A nanobody against a Parcubacteria nucleotidyltransferase domain

A tyrosine on a short helix marks this site on the polymerase beta nucleotidyltransferase domain-containing protein from the Parcubacteria group, with hydrophobic residues to one side and a charged loop nearby. All structures and binding outcomes here are computed, and none is measured. Numbering runs sequentially along each chain, with no antibody scheme.

Target: MITNEQKNKIAEIAKRHKLALVVLFGSQATGHTHRRSDVDIGYVADKEIDYRENYEISMEMARIFKNPDVELVNIYNVAPDFKKQIADTGIVLYDGNESVFDLFKIHANRIYMETKSLRDYRLTYIKSFLQRYAQ

Starting nanobody: QVKLQQSGGGLVQPGGSLRLSCAASESLEFFYLMGWYRQAPGNQRELVATISFFGGKNYADSVKGRFTISRDNAKNTVYLQMNNLEPGDTAVYYCNLKRNSPSGGTESYWGQGTQVTVSS

Predicted starting complex, target first:
């Protein structure tokens, strides 16, 4: 689990890099870890985070978690079903005004519901395709 | 296709103020990051200010305390209030809106540019 010392260090990183939200997700957030599981860190930022800055932040996080396999992800910019999974299971490590995660959850649920028909259509298309070529 | 229409630039004396507007053809709620960039002749385009979907704001050090980014979701418009303008603020200003694509990539849209000239 995340200590108060680790949270304080994460908050310092978040403030320096203008991250509005930092969440832990994936296997570390659910407690179902494998020995080689990545530490999956999601963020929402008040500015664009380029490749170099992303790498810098991931290295700082790796030191905090004592794990070289930290993956840092812009969670606003992920697929709708993945975004909803993060909203449902993520553990907040830093929230700049104590409401960003709640707003993220509302956004994630809205996008997930708005794209449902496309996901349902894709499944139907795949089933039809497989039936045609399985004959 | 998202279209961005900019307005509000012009010529102003040092110490003066201008307000730039960027009206989007779609709701701002679909964009996760909205911002203003500027480009002076011979220079690279540089960040001026951003506002996120969640309301967080970020400013370049050179404009902090003088410029304010804001938005009006009802009018689908992003604003840049520029106060205490200096000759060094002279540039073409571009608004930029970024959103998620359904596949998880980023779509980025730019306004046409607005000239701001600060001269005595």
């Amino acid at each position: 689990m995340i200590t108060n010392e680790q949270k304080n260090k994460i908050a310092e990183i978040a403030k320096r890099h203008k991250l509005a939200l930092v969440v832990l997700f994936g296997s570390q957030a659910t407690g179902h870890t494998h020995r080689r599981s990545d530490v999956d860190i999601g963020y929402v930022a008040d500015k664009e985070i380029d490749y170099r800055e992303n790498y810098e932040i991931s290295m700082e996080m790796a030191r905090i978690f004592k794990n070289p396999d930290v993956e840092l992800v812009n969670i606003y910019n992920v697929a709708p079903d993945f975004k909803k999974q993060i909203a449902d299971t993520g553990i907040v490590l830093y929230d700049g005004n104590e409401s960003v995660f709640d707003l993220f959850k509302i956004h994630a649920n809205r996008i997930y519901m708005e794209t449902k028909s496309l996901r349902d259509y894709r499944l139907t298309y795949i089933k039809s395709f497989l039936q045609r070529y399985a004959q | 296709q998202v279209k961005l229409q900019q307005s509000g630039g012009g010529l102003v004396q040092p110490g003066g103020s201008l307000r730039l507007s960027c009206a989007a053809s779609e709701s701002l709620e679909f964009f996760y990051l909205m911002g203003w960039y500027r480009q002076a002749p011979g220079n690279q385009r540089e960040l001026v200010a951003t506002i996120s979907f969640f309301g967080g704001k970020n400013y370049a050090d050179s404009v902090k305390g003088r410029f304010t980014i804001s938005r009006d979701n009802a009018k689908n418009t992003v604003y840049l209030q520029m106060n205490n303008l200096e000759p060094g603020d002279t540039a073409v200003y571009y608004c930029n809106l970024k959103r998620n694509s359904p596949s998880g990539g980023t779509e980025s849209y730019w306004g046409q540019g607005t000239q701001v000239t600060v001269s005595s």

Initially, the binder's CDR1 and CDR2 meet the target's Asp46–Glu48 loop and the patch around Tyr76, while CDR3 reaches Glu48, Tyr76 and Asn77. Every swap is in the binder, and each design is compared with the baseline, the best so far.

1. Asn100→Ser in CDR3 raises predicted affinity. Serine gives up packing against the target's Asn77, but keeps the hydrogen bond to Tyr76's backbone and adds one to Lys83. The binder's Gly105 also pairs backbones with Asn77, though its Lys98 stops packing on Glu48. The shorter side chain may let the loop settle better. This becomes the baseline.

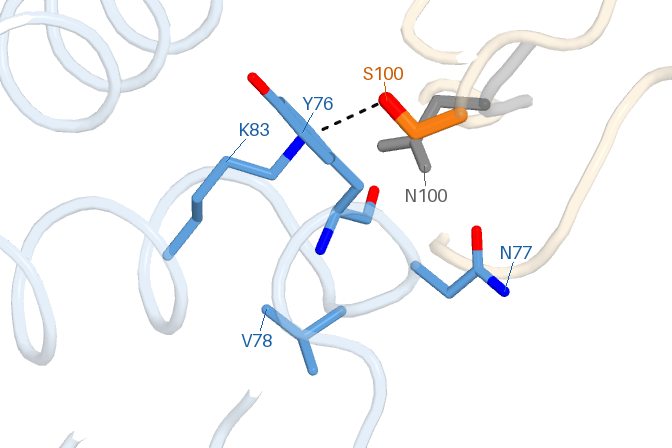
Asn100→Ser beside Tyr76, Asn77 and Lys83, with the old side chain gray, the new one orange and target residues blue. Throughout, dashed lines are the polar contacts of just the one model drawn; the text counts only contacts that most of the models share.

2. With Lys57→Thr/Thr106→Leu, predicted affinity rises sharply. In CDR2, lysine only grazed the target's Asp46, whereas threonine's backbone bonds to Lys18. In CDR3, threonine hydrogen-bonded to Asn77; leucine does so through its backbone and packs against Tyr76 and Asn77, plausibly covering the aromatic ring. The binder's Tyr32 and Ser100 gain bonds to Asn74 and His107 respectively, while its Phe53 leaves Tyr76 and His107 and Gly105 loses its backbone pairing. Neither swap can be credited alone, and both carry forward.

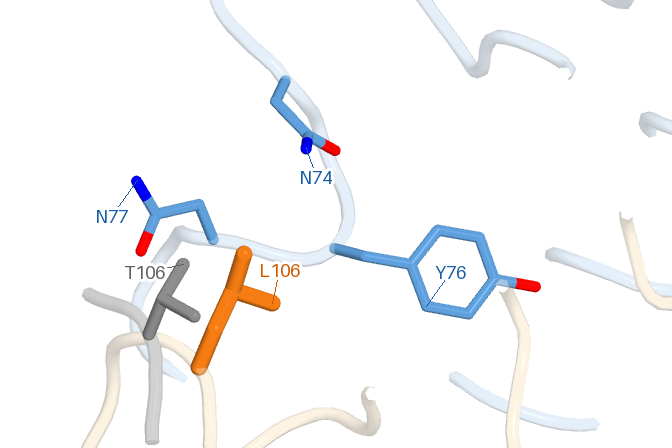
Thr106→Leu with the target's Asn74, Tyr76 and Asn77.

3. Asn58→Gly/Ser100→Thr/Ser101→Thr brings a steep fall in predicted affinity. No reliable binding arrangement emerges. In the baseline, Asn58 rests on the target's Lys47, Ser100 bonds to Tyr76, Lys83 and His107, and Ser101 brushes Ile111. Lost packing in CDR2 or crowding by branched side chains in CDR3 could be responsible.

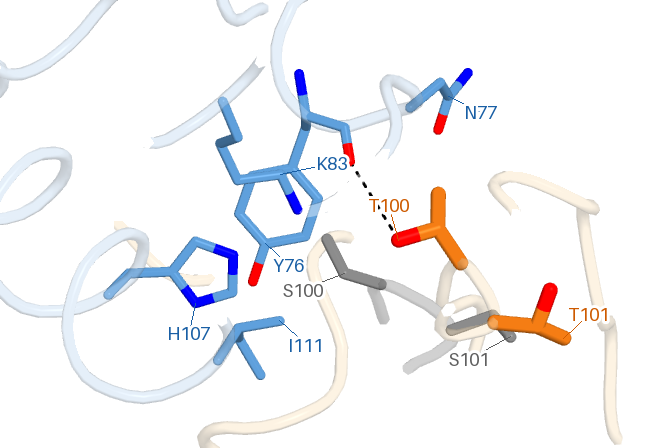
Ser100→Thr/Ser101→Thr near the target's Tyr76, Lys83, His107 and Ile111.

4. Predicted affinity falls a long way with Phe54→Val/Ser100→Arg. Valine retains phenylalanine's contacts with the target's Val44, Val100 and Leu103 but misses Tyr76. Arginine abandons Tyr76, Lys83 and His107 for Asn77 and Val78, perhaps repelled by the lysine's like charge. The binder shifts, and its Tyr32 loses the bond to Asn74. Either swap could drive the loss.

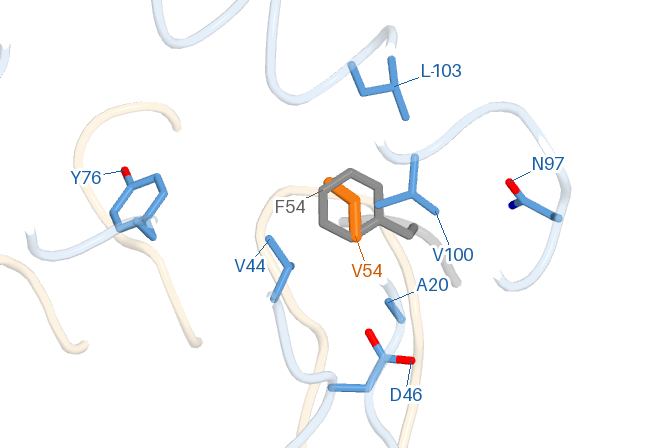
Phe54→Val among the target's Val44, Tyr76, Val100 and Leu103.

5. For Tyr32→Phe/Gly56→Tyr, predicted affinity falls heavily, and the binder's placement is uncertain. Phenylalanine in CDR1 keeps the ring that lay against the target's Tyr76 but lacks a hydroxyl to bond with Asn74. The new CDR2 tyrosine adds bulk where glycine just skimmed Asp46.

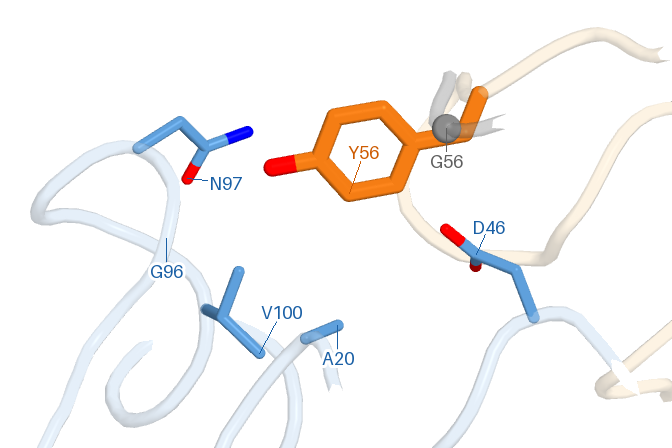
Gly56→Tyr near the target's Ala20, Asp46 and Asn97.

6. Tyr32→Ser/Gly56→Ala also lowers predicted affinity greatly, leaving no dependable model of the complex. Serine has a hydroxyl, but is probably too short to reach the target's Asn74 or cover Tyr76. Alanine adds only a methyl near Asp46, although that could matter if the turn needs glycine's flexibility.

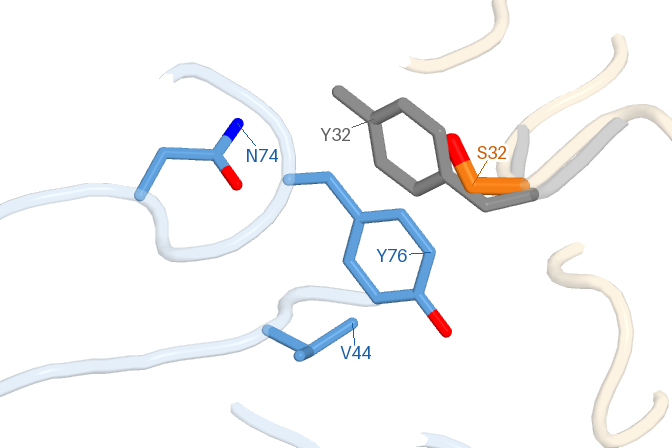
Tyr32→Ser, laid onto the earlier design's pose, with the target's Val44, Asn74 and Tyr76.

7. Under Phe30→Tyr/Phe53→Thr/Ser100→Asp, predicted affinity rises. Aspartate turns serine's hydrogen bond with the target's Lys83 into a salt bridge, keeps the bond to His107, and packs against Tyr76 instead of bonding to its backbone. The binder's Gly105 regains its pairing with Asn77. Tyr30 brushes Arg110 where phenylalanine had no stable contact, and Thr53 trades packing on Leu103 for a glancing touch of Tyr76. Charge pairing is an appealing explanation, but is not isolated. All three swaps enter the baseline.

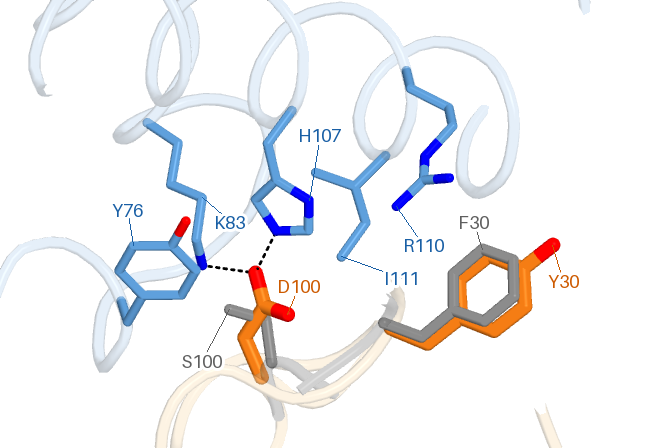
Ser100→Asp/Phe30→Tyr with the target's Tyr76, Lys83, His107 and Arg110.

8. Ser52→Arg in CDR2 sends predicted affinity far down, with no convincing fit to the target. Serine sits against the target's Asp46 and hydrogen-bonds to it. Arginine offers the complementary charge, but apparently needs more room than this spot allows.

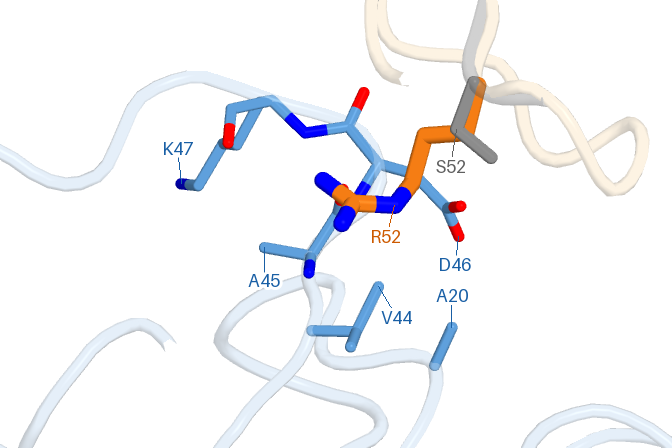
Ser52→Arg, laid onto the earlier design's pose, by the target's Ala45, Asp46 and Lys47.

9. A large fall in predicted affinity follows Gly56→Leu, and no clear binding position remains. Glycine hardly contacts the target's Asp46, so its value probably lies in its small size or the backbone shape it permits. This lone swap suggests that the changes at binder position 56 could have sufficed for the losses in designs 5 and 6.

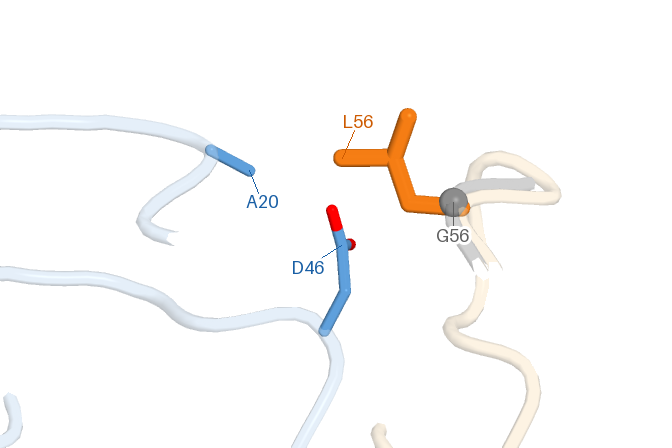
Gly56→Leu, laid onto the earlier design's pose, near the target's Ala20 and Asp46.

10. Leu33→Glu in CDR1 cuts predicted affinity severely, and the complex is no longer modelled with confidence. Leucine lies across the target's Asp46, Lys47 and Glu48. Glutamate might pair with the lysine, but repulsion from the flanking acids and loss of hydrophobic packing likely outweigh that.

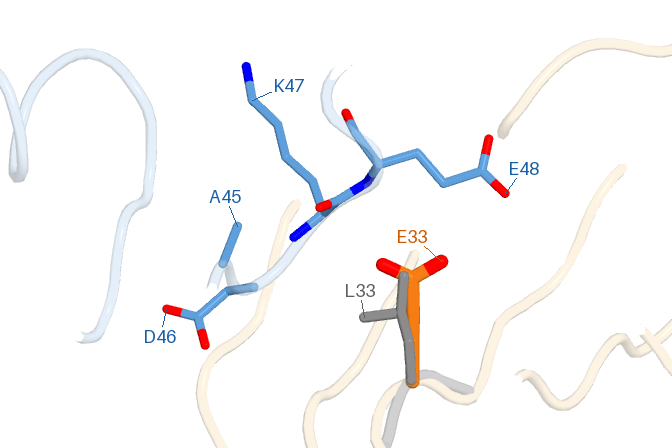
Leu33→Glu, laid onto the earlier design's pose, against the target's Asp46, Lys47 and Glu48.

11. After Thr53→Leu, predicted affinity holds about level. Both residues merely graze the target's Tyr76, so the extra hydrophobic surface seems to go unused. The binder's Gly105 loses its backbone bond to Asn77 at no evident cost. The baseline keeps threonine.

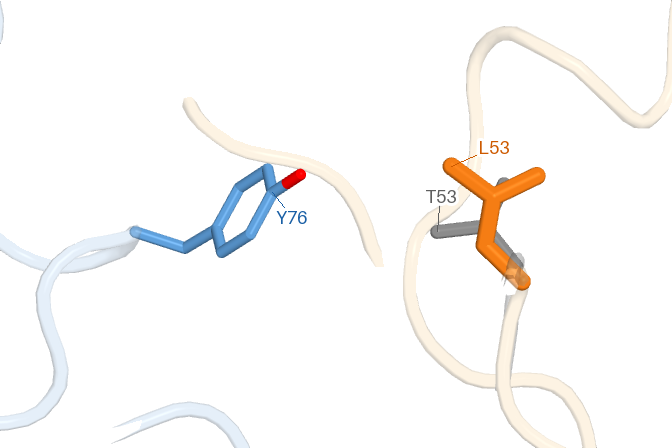
Thr53→Leu beside the target's Tyr76.

12. Ser52→Ala/Gly105→Asp produces a large fall in predicted affinity. Alanine still touches the target's Asp46 but cannot make serine's hydrogen bond. Asp105 scarcely meets Asn77, with which glycine paired backbones. The binder's Leu106 also loses its bond to Asn77, and Phe54 leaves Val44. Both loops are disturbed, so the cause stays unresolved.

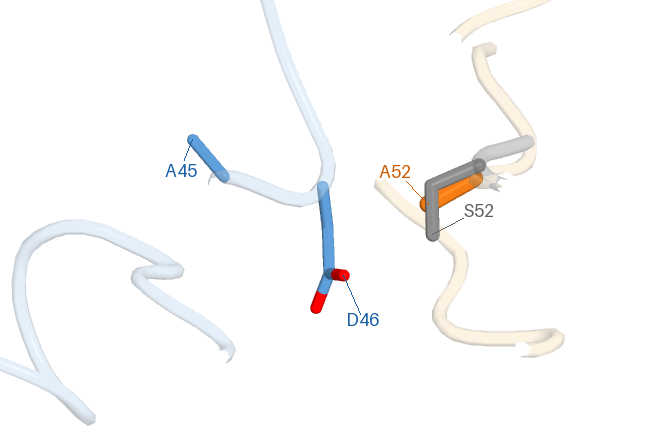
Ser52→Ala next to the target's Ala45 and Asp46.

13. Predicted affinity falls steeply for Gly56→Phe/Leu106→Ser, which finds no trustworthy placement. Serine is unlikely to match leucine's packing against the target's Tyr76 and Asn77. However, another bulky replacement for the glycine near Asp46 could explain the result by itself.

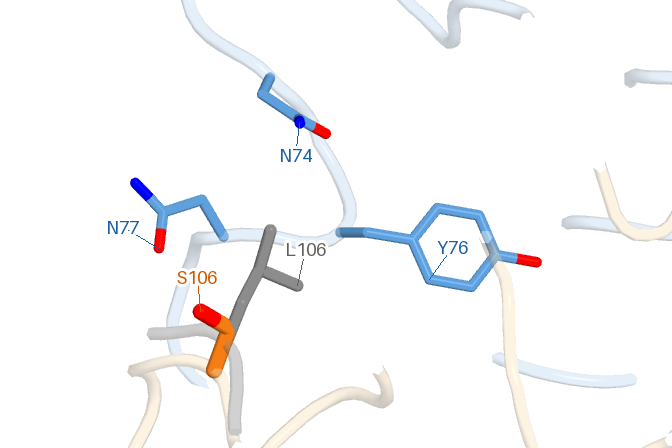
Leu106→Ser, laid onto the earlier design's pose, with the target's Asn74, Tyr76 and Asn77.

14. With Ser52→Arg/Phe54→Met, predicted affinity is far lower and the binding arrangement is unresolved. Flexible methionine replaces the ring lying among the target's Val44, Tyr76, Val100 and Leu103. Since the arginine beside Asp46 causes such a loss alone, little can be concluded about methionine.

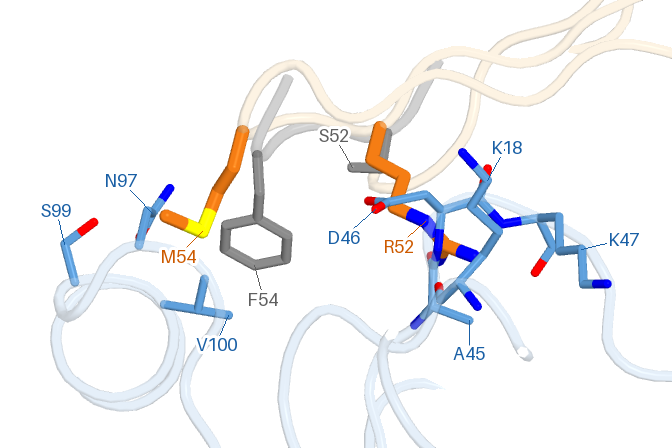
Phe54→Met/Ser52→Arg, laid onto the earlier design's pose, near the target's Asp46, Lys47 and Val100.

15. Ser52→Leu/Gly56→Tyr drives predicted affinity down sharply, again without a credible fit. Leucine cannot make serine's hydrogen bond to the target's Asp46, and tyrosine puts a ring where glycine skimmed the same residue. Either could crowd this part of the interface.

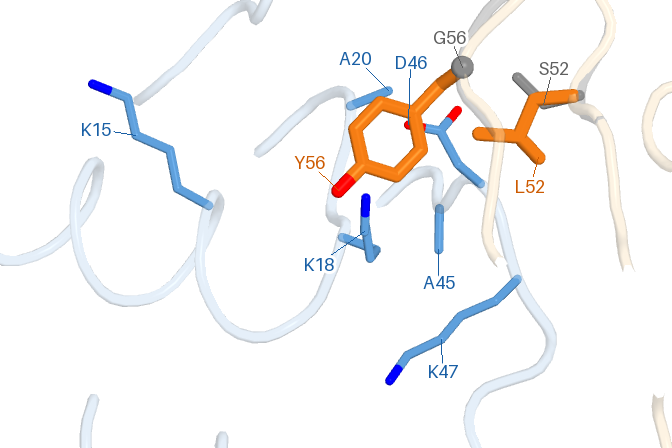
Gly56→Tyr/Ser52→Leu, laid onto the earlier design's pose, around the target's Lys18, Ala20 and Asp46.

16. Asp100→Gln/Gly105→Gln yields a large fall in predicted affinity. Neutral Gln100 reduces the salt bridge with the target's Lys83 to a hydrogen bond and leaves Tyr76 and His107 for Asn77 and Val78. Gln105 makes no lasting contact where glycine paired with Asn77. The binder's Leu106 loses its Tyr76 packing and Asn77 bond, and Tyr32 releases Asn74. Lost charge and a reshaped CDR3 may both contribute.

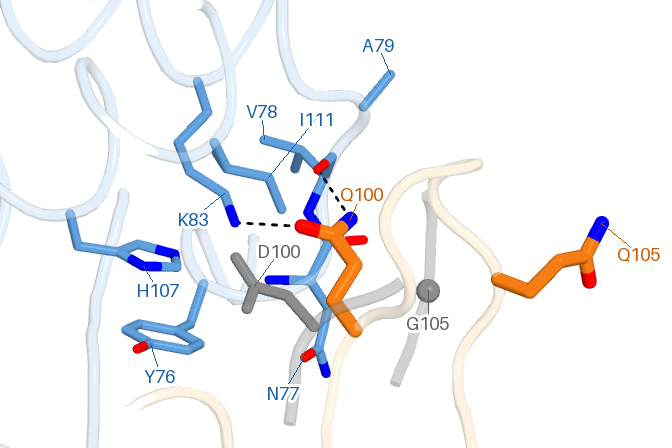
Asp100→Gln/Gly105→Gln near the target's Tyr76, Asn77, Lys83 and His107.

Design 7 is the best overall, with a confidently modelled interface and predicted affinity far above the start. It carries Phe30→Tyr/Phe53→Thr/Lys57→Thr/Asn100→Asp/Thr106→Leu.

Final nanobody: QVKLQQSGGGLVQPGGSLRLSCAASESLEYFYLMGWYRQAPGNQRELVATISTFGGTNYADSVKGRFTISRDNAKNTVYLQMNNLEPGDTAVYYCNLKRDSPSGGLESYWGQGTQVTVSS

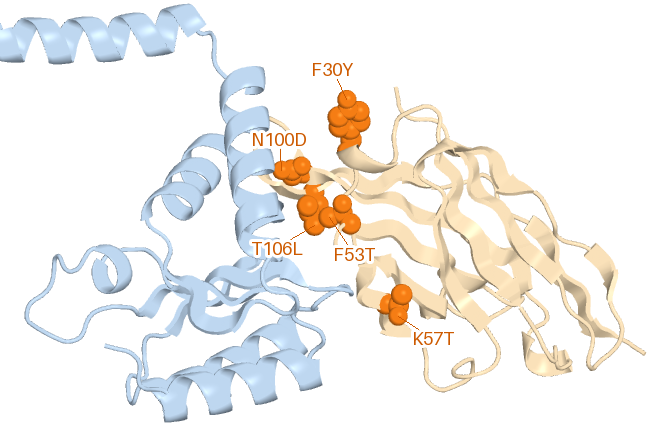
The whole final complex, with the target pale blue, the binder pale orange and side chains that differ from the start as orange spheres.

The predictions favor surrounding the target's Tyr76 with the binder's Tyr32, Phe54, Asp100 and Leu106. That means an aromatic with a hydroxyl for Asn74, a ring for the Val44, Val100 and Leu103 patch, a short polar or acidic side chain facing Lys83 and His107, and a hydrophobe beside Asn77. Most of these preferences rest on combined swaps, as does that for the binder's Gly105. Along the target's Asp46–Glu48 loop, the clearest preferences are for a hydrophobic Leu33, a small hydrogen-bonding Ser52 and glycine at binder position 56, supported in the model by Thr50, Asn58 and the Lys98 salt bridge to Glu48. Binder position 53 accepts threonine or leucine. The predictions argue against bulk at binder positions 52 and 56, an acid at 33 and, less certainly, long side chains at 100.